Nanobody substitutions against a Streptomyces oxidoreductase

A tryptophan in a loop, with a proline and two isoleucines further along the same stretch, marks this site on the target, an SDR family NAD(P)-dependent oxidoreductase from Streptomyces. All structures and binding outcomes here come from computer prediction, not laboratory measurement.

Target sequence: MATPSESTVENLQPQIEYNFYGAVTAARAVLPAMREAGAGTLLFTTGGGSINPVPMLGNVNAAAGALRNWVLNLHNELAGSGVYAAHVAISTWIGDDGPEGIPAATPDQIAPLYWDLHERRDQPEAVFTG

Starting nanobody: EVQLVESGGGLVQPGGSLRLSCTTSTSSFRLYLMGWYRQAPGKQRELVASILSDGSTLYADSMKGRFTISRDNARNTVFLEMNNLTTEDTAVYYCNAQLLYLGSALGEYWGQGTQVTVSS

Here is the predicted structure of the unmutated complex.
């Protein structure tokens, strides 16, 4: 956790590696086979800070924002290939045990969004807010 | 929904000390990042210190060494101990609670503030 002005390369690097490079690495591992098959779905999840800044999460959100932008570009690159990529922002407590007054949703309540994206294949991005 | 009530402010001479307290109404206190912010007249509100339920802390650079944040999870209370106060510490001090979850802020609450005045 760090504000932008308190971020260092040292505290940013794990966030970039885990939240951005990890996703890129996973995509590169599966894309050749998906392109060969002319079929595939890649859905990348971040928190809402990829879109809506949260000052105390400046390093986490920098990585999430990088992933979001990269996925939006990937969606456009893959148009017409049969492979679909989209970014999903989740801005809710996940589970039925959330604090009072906080929006919450279980995995079963969230999953239909991912299935709809997979089925429709037309939106580069979706936001879930509970 | 979550109510934060600050206490402990007041008038103190330069070089003096104060201890601020903030009590919360939530049964979920341990899930919140608790913090103290301050706003001097004509200035923007600034972070003083924040603390997670595990005791991990973050201090604004200018506050480190003079101010100490702590929390008592059993009593739903966060504290700010302020030492070696100067007139530049005069401000309204606000308690803050943020639920930071998976990269998002799902809730944020502020207290009404408590005045700290450092003056001869």
């Amino acid at each position: 956790m760090a504000t932008p002005s308190e971020s260092t390369v040292e505290n940013l690097q794990p966030q970039i590696e885990y939240n951005f490079y990890g996703a890129v690495t996973a995509a590169r591992a599966v894309l050749p086979a998906m392109r060969e098959a002319g079929a595939g779905t890649l859905l990348f999840t971040t928190g809402g800070g990829s879109i809506n800044p949260v000052p105390m999460l400046g390093n986490v959100n920098a990585a999430a924002g990088a992933l979001r932008n990269w996925v939006l570009n990937l969606h456009n690159e893959l148009a017409g290939s049969g492979v679909y990529a989209a970014h999903v922002a989740i801005s809710t407590w996940i589970g039925d045990d959330g604090p009072e007054g906080i929006p919450a949703a279980t995995p079963d309540q969230i999953a239909p969004l991912y299935w709809d994206l997979h089925e429709r294949r037309d939106q580069p991005e979706a936001v879930f807010t509970g | 929904e979550v109510q934060l009530v600050e206490s402990g402010g007041g008038l103190v001479q330069p070089g003096g000390s104060l201890r601020l307290s903030c009590t919360t109404s939530t049964s979920s206190f341990r899930l919140y990042l608790m913090g103290w912010y301050r706003q001097a007249p004509g200035k923007q509100r600034e972070l003083v210190a924040s603390i997670l339920s595990d005791g991990s802390t973050l201090y604004a650079d200018s506050m480190k060494g003079r101010f100490t944040i702590s929390r008592d999870n059993a009593r739903n209370t966060v504290f700010l101990e302020m030492n070696n106060l100067t007139t530049e510490d005069t401000a309204v001090y606000y308690c803050n609670a943020q639920l930071l979850y998976l990269g998002s802020a799902l809730g944020e609450y502020w207290g009404q503030g408590t005045q700290v005045t450092v003056s001869s």

Numbering is sequential along each chain, not an antibody scheme. Substitutions are always in the binder, and each mutant is made from, and compared with, the best design so far.

1. The first mutant has L to V at position 31, Y to F at 32 and L to R at 33 in CDR1, plus S to K at 50 in CDR2. L31 packs against target W93 and P99, and L33 against target M1 and M56; Y32 grazes target P99 and I102, and S50 target M56. What is the predicted verdict? Result: Strongly detrimental. No reliable pose emerges. Two positive charges near greasy methionine may be costly, though the four effects cannot be separated.

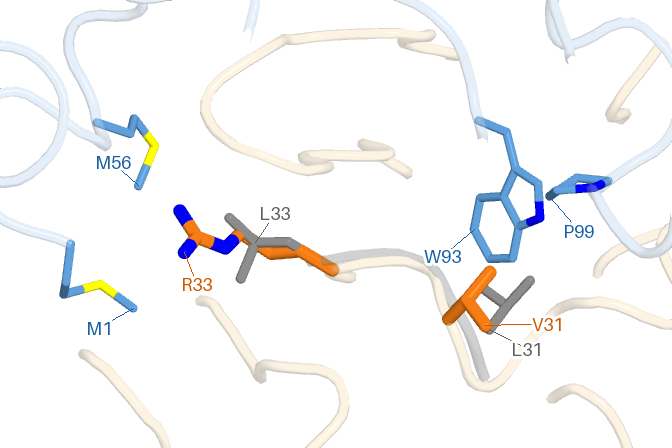
L to V at 31 and L to R at 33 near target M1, M56, W93 and P99, with old side chains gray, new ones orange and target residues blue. In every panel, a dashed line is a polar contact in that particular model; some don't hold up in repeat predictions, and the text doesn't count them.

2. Next come L to I at position 33 and L to K at 106 in CDR3. L33 meets target M1 and M56, while L106 rests on target S91, T92, W93 and I102. Would modelled binding be weaker or stronger? Result: Much weaker, most likely. The complex cannot be placed with confidence. Burying lysine's charge where leucine sat is a plausible cause.

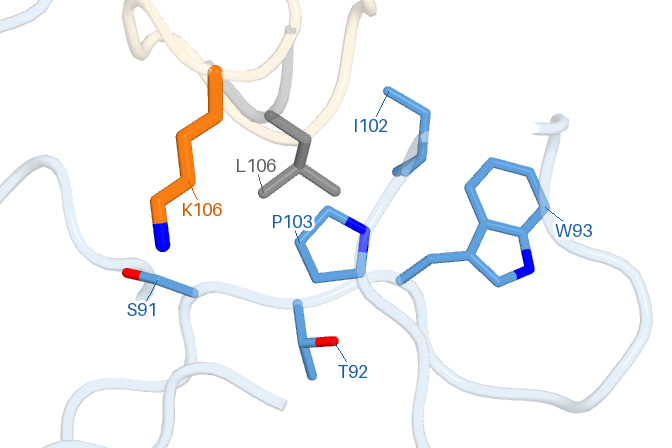
L to K at 106, overlaid on the earlier pose, with target S91, T92, W93 and I102.

3. This mutant has L to N at position 31 and Q to K at 98 in CDR3. L31 contacts target W93 and P99; Q98 just reaches target M56. Is the pair predicted to be deleterious? Result: Yes, deleterious. N31 only brushes target W93, K98 makes no lasting contact, and binder S28 leaves target P99. A polar amide probably covers these rings poorly.

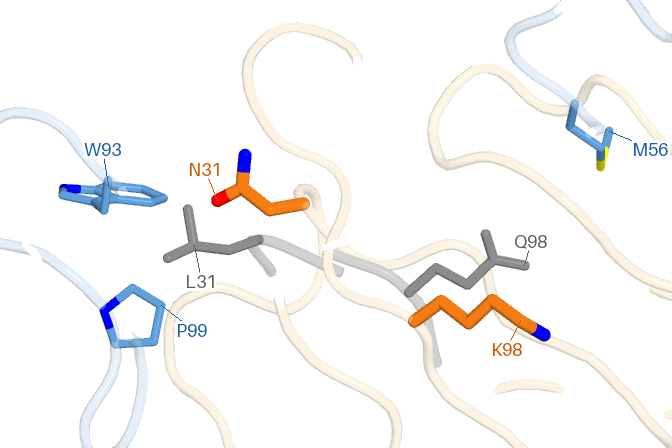
L to N at 31 and Q to K at 98, with target M56, W93 and P99.

4. The substitutions are S to F at position 28 in CDR1 and S to Q at 50. S28 lies against target P99, and S50 skims target M56. Is this likely to harm binding? Result: No, it is predicted to help, and both are carried forward. F28 spreads over target W93, G98 and P99, while Q50 still only skims target M56. Binder Y109 gains target I102, and CDR3 hydrogen bonds rearrange. Aromatic packing on tryptophan and proline is the likeliest benefit, though F28 is not tested alone.

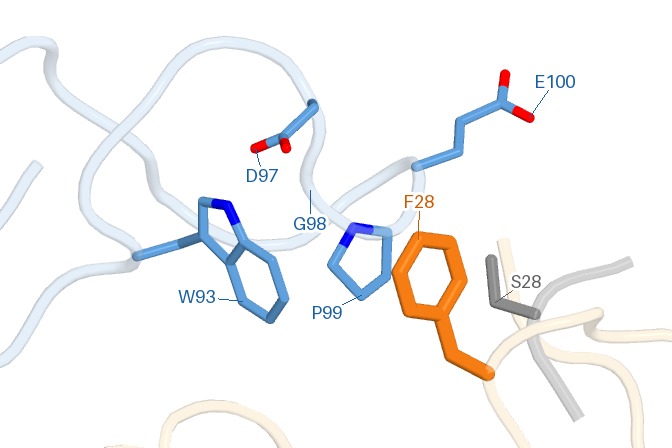
S to F at 28, with target W93, G98 and P99.

5. Here the changes are L to Y at position 33 and L to I at 102 in CDR3. L33 touches target M56, and L102 target I94. What is the computed verdict? Result: Strongly detrimental. Both new residues keep those partners, although binder Y109 loses target I102. The contacts do not explain so large a drop.

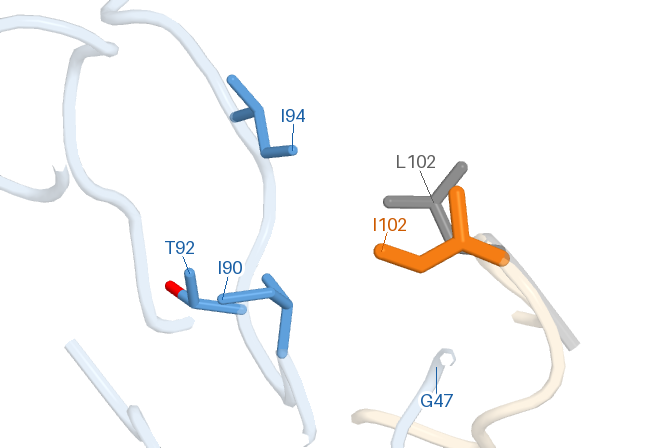
L to I at 102, with target G47, I90, T92 and I94.

6. This mutant carries F to E at position 28 and L to R at 99 in CDR3. F28 covers target W93, G98 and P99; L99 meets target P99 and I102. Is weaker or stronger binding expected? Result: Much weaker. E28 has no stable partner and binder L31 loses target W93, though R99 reaches target W93, P99 and I102. This nonpolar patch probably offers little compensation for stripping water from charged groups.

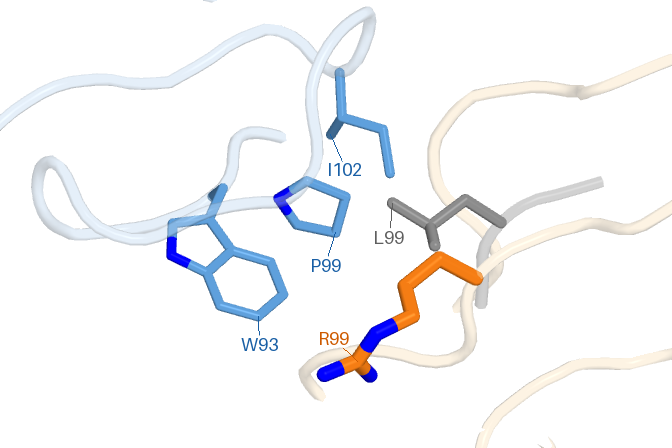
L to R at 99, with target W93, P99 and I102.

7. Now L to V at position 58 in CDR2 joins A to P at 105 in CDR3. L58 leans on target M56, and A105 grazes target V54. Are they deleterious in the model? Result: Yes, deleterious. V58 keeps target M56, P105 packs against target V54, and binder S104 trades packing for hydrogen bonds to the backbone of target G48 and I90. The contacts give no clear cause; proline may constrain the loop.

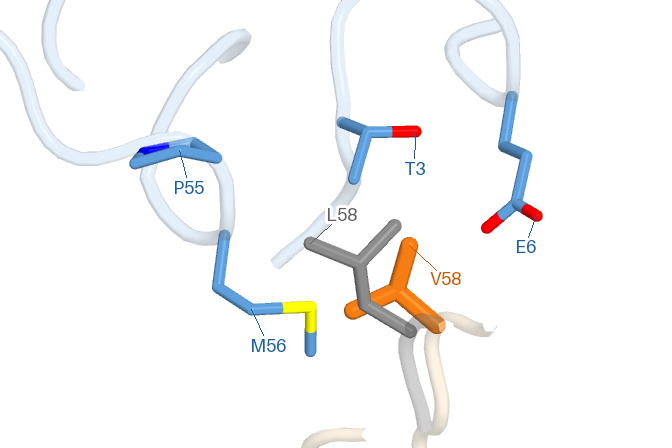
L to V at 58, with target T3, E6, P55 and M56.

8. The changes are L to Y at position 31, L to M at 99, and, also in CDR3, Y to T at 101 and A to F at 105. L31 contacts target W93, L99 target P99 and I102, and A105, faintly, target V54. Y101 packs against target T92 and W93 and hydrogen-bonds to the target I94 backbone. Is harm to binding likely? Result: Yes, severe harm is predicted. Y31 and F105 gain no partners and M99 adds target W93, but T101 hardly reaches the target. Losing tyrosine's ring and hydrogen bond is a likely contributor.

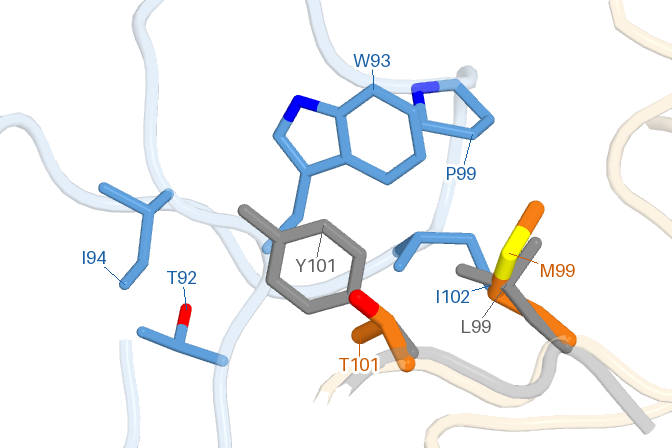
L to M at 99 and Y to T at 101, with target T92, W93, I94, P99 and I102.

9. This mutant has F to L at position 28, L to F at 31, L to G at 33 and S to Y at 56 in CDR2. F28 covers target W93, G98 and P99, L31 meets target W93, and L33 meets target M56, which S56 grazes. What verdict is predicted? Result: Strongly detrimental. F31 keeps target W93 and Y56 finds target M1, but L28 loses target W93 and G33 loses contact. The smaller side chains at 28 and 33 may leave gaps.

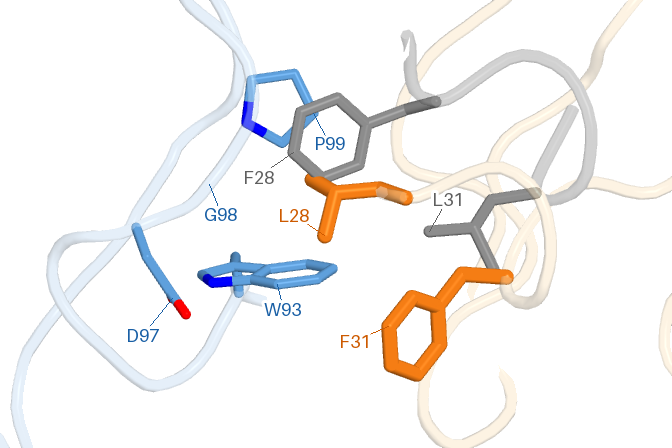
F to L at 28 and L to F at 31, with target W93, G98 and P99.

10. CDR3 takes Y to D at position 101, S to T at 104 and A to P at 105. Y101 engages target T92, W93 and I94, S104 sits against target G48, and A105 brushes target V54. Would computed binding weaken or strengthen? Result: It would weaken greatly. No dependable pose is found. Aspartate replaces a well-packed ring with a charge, and the other two changes may stiffen the loop.

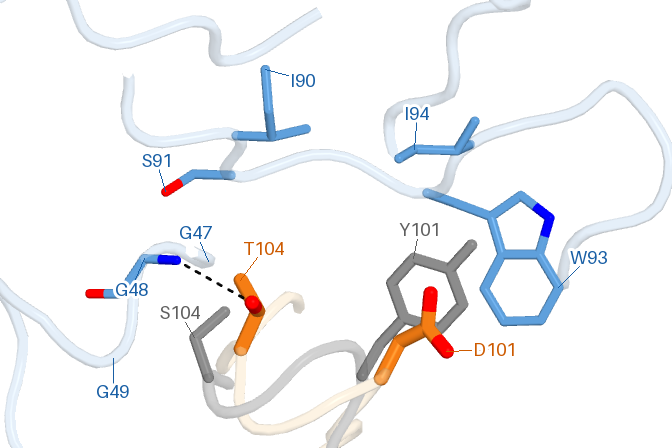
Y to D at 101 and S to T at 104, with target G48, G49, W93 and I94.

11. The substitutions are Q to S at position 50, D to E at 54 in CDR2 and L to R at 102. Q50 skims target M56, D54 has no regular partner, and L102 packs against target I94. Is the set predicted to be deleterious? Result: Yes, deleterious. S50 grazes target M56, E54 target M1, and R102 target G47 and I94. Arginine probably replaces leucine's nonpolar packing poorly.

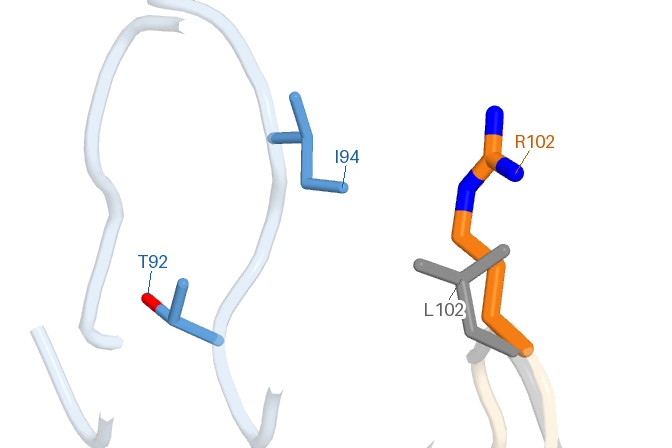
L to R at 102, with target T92 and I94.

12. Next are Y to W at position 32, S to Y at 56 and S to G at 104. Y32 lightly touches target P99 and I102, S56 grazes target M56, and S104 meets target G48. Is this likely to be harmful? Result: No, a benefit is predicted, and all three are kept. W32 packs firmly on target P99 and I102. Y56 contacts target A2, T3, E6 and M56, hydrogen-bonding to E6 and the T3 backbone. G104 makes only light contacts, while binder L102 gains target I90. Larger rings probably fill spare space, and glycine may let CDR3 settle. Y56 also appears in mutant 9, so its company matters.

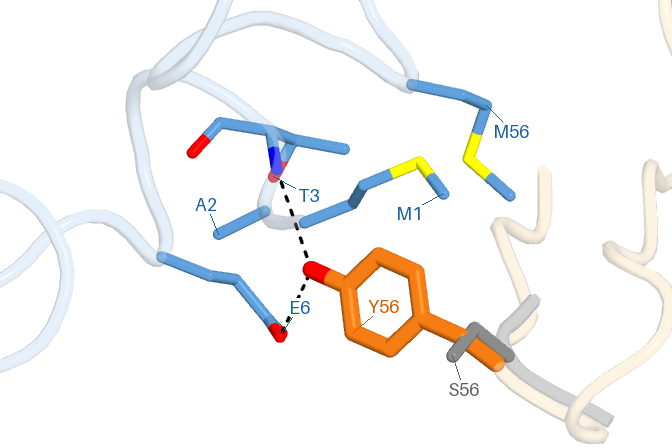
S to Y at 56, with target M1, A2, T3, E6 and M56.

13. This mutant has D to E at position 54 and T to F at 57 in CDR2, with L to I at 100 and Y to F at 109 in CDR3. D54 lacks a steady partner, T57 grazes target M56, L100 meets target L57, and Y109 target I102. What is the modelled verdict? Result: Beneficial, and all four are carried forward. Their own contacts are unchanged, but binder Y56 gains target M1 and hydrogen bonds to the backbone of target A2 and M56. Binder L33 and L52 leave target M56, and F28 leaves target G98. The gain may be indirect, through better seating of Y56.

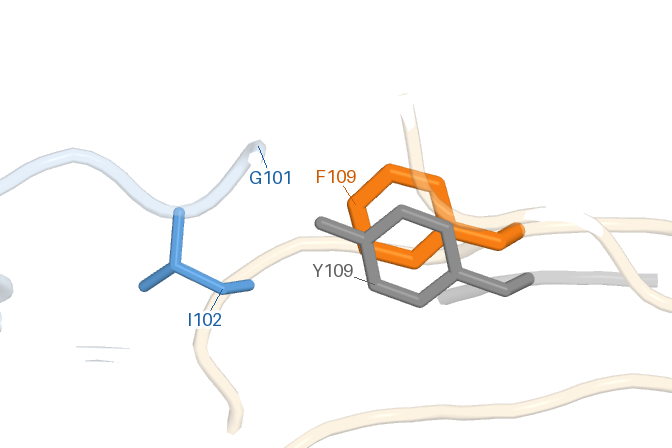
Y to F at 109, with target G101 and I102.

14. The changes are F to W at position 57 and L to M at 99. F57 brushes target M56; L99 contacts target W93, P99 and I102. Is weaker or stronger binding predicted? Result: Probably neither; roughly equal, so neither change is kept. The contacts persist. Methionine seems an adequate nonpolar stand-in, suggesting that it is not the main problem in mutant 8.

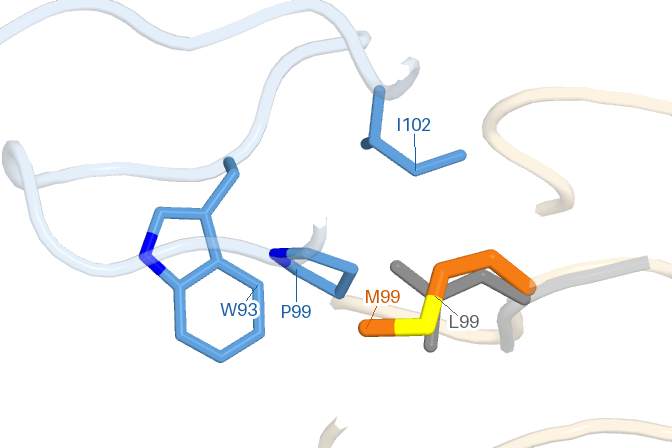
L to M at 99, with target W93, P99 and I102.

15. This mutant has L to W at position 31, L to I at 58, G to M at 104 and L to M at 106. L31 meets target W93, L58 target M56, and L106 target S91, T92, W93 and I102; G104 skims target G49 and L57. Is it expected to be deleterious? Result: Yes, deleterious. W31 keeps target W93 and M104 packs against target G48 and S91, but I58 loses contact and M106 retains only target T92 and I102. Binder Y56 loses two hydrogen bonds. Leucine's shape may fit better at 58 and 106.

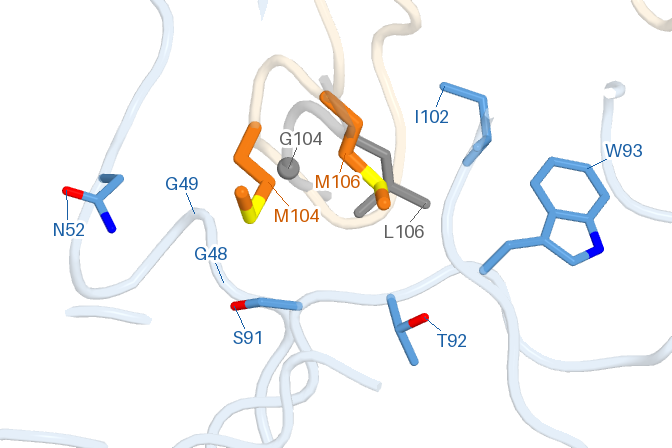
G to M at 104 and L to M at 106, with target G48, S91, T92, W93 and I102.

16. The substitutions are F to R at position 28, L to I at 99, Y to F at 101 and A to V at 105. F28 and L99 both contact target W93 and P99, and L99 also target I102. Y101 packs on target T92 and W93 and bonds to the target I94 backbone; A105 grazes target V54. Is harm likely? Result: Yes, the predicted loss is large. R28 keeps its partners and hydrogen-bonds to the target D97 backbone, and V105 packs against target V54. However, I99 loses target W93, F101 packs without the hydrogen bond, and binder I100 and L102 lose target L57 and I94. Tyrosine's hydroxyl may help position the loop.

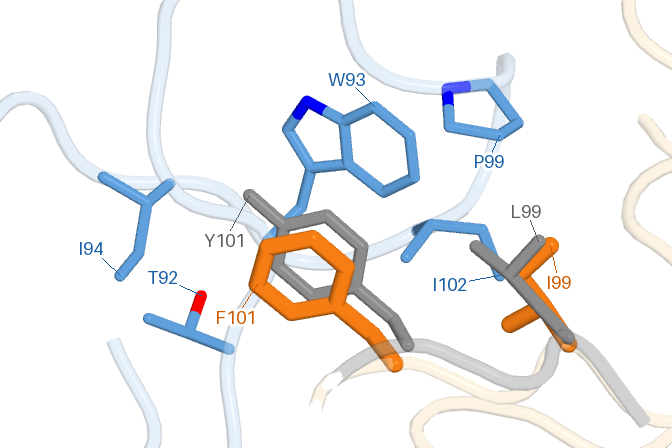
Y to F at 101 and L to I at 99, with target T92, W93, I94, P99 and I102.

The best design overall is mutant 13, which also carries the substitutions of mutants 4 and 12. It has a confidently modelled interface and is predicted to bind far better than the start.

Final sequence: EVQLVESGGGLVQPGGSLRLSCTTSTSFFRLWLMGWYRQAPGKQRELVAQILSEGYFLYADSMKGRFTISRDNARNTVFLEMNNLTTEDTAVYYCNAQLIYLGGALGEFWGQGTQVTVSS

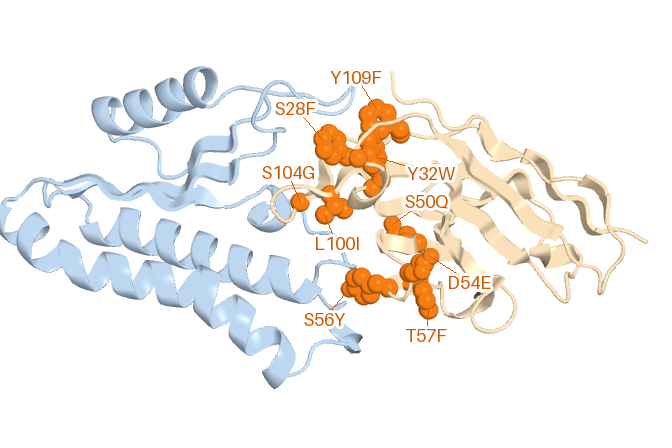
The final complex, with the target pale blue, the binder pale orange and side chains that differ from the start as orange spheres.

The predictions favor nonpolar cover for target W93, P99 and I102: aromatic rings at binder positions 28, 32 and 109, and leucines at 31, 99 and 106, with methionine apparently tolerated at 99. They favor tyrosines at binder 101 and 56, which combine packing with hydrogen bonds to the target backbone, at I94 and at A2, T3 and M56 respectively. Binder L58, I100 and L102 supply aliphatic contacts to target M56, L57, and I90 with I94, and small residues seem to suit binder 104 and 105.

The predictions argue against charges on the nonpolar patches, losing the ring at binder 28 or the tyrosine at 101, and replacing binder L31 or L33. Even swapping leucine for isoleucine needs care. Since every mutant combines substitutions, these preferences remain inferences.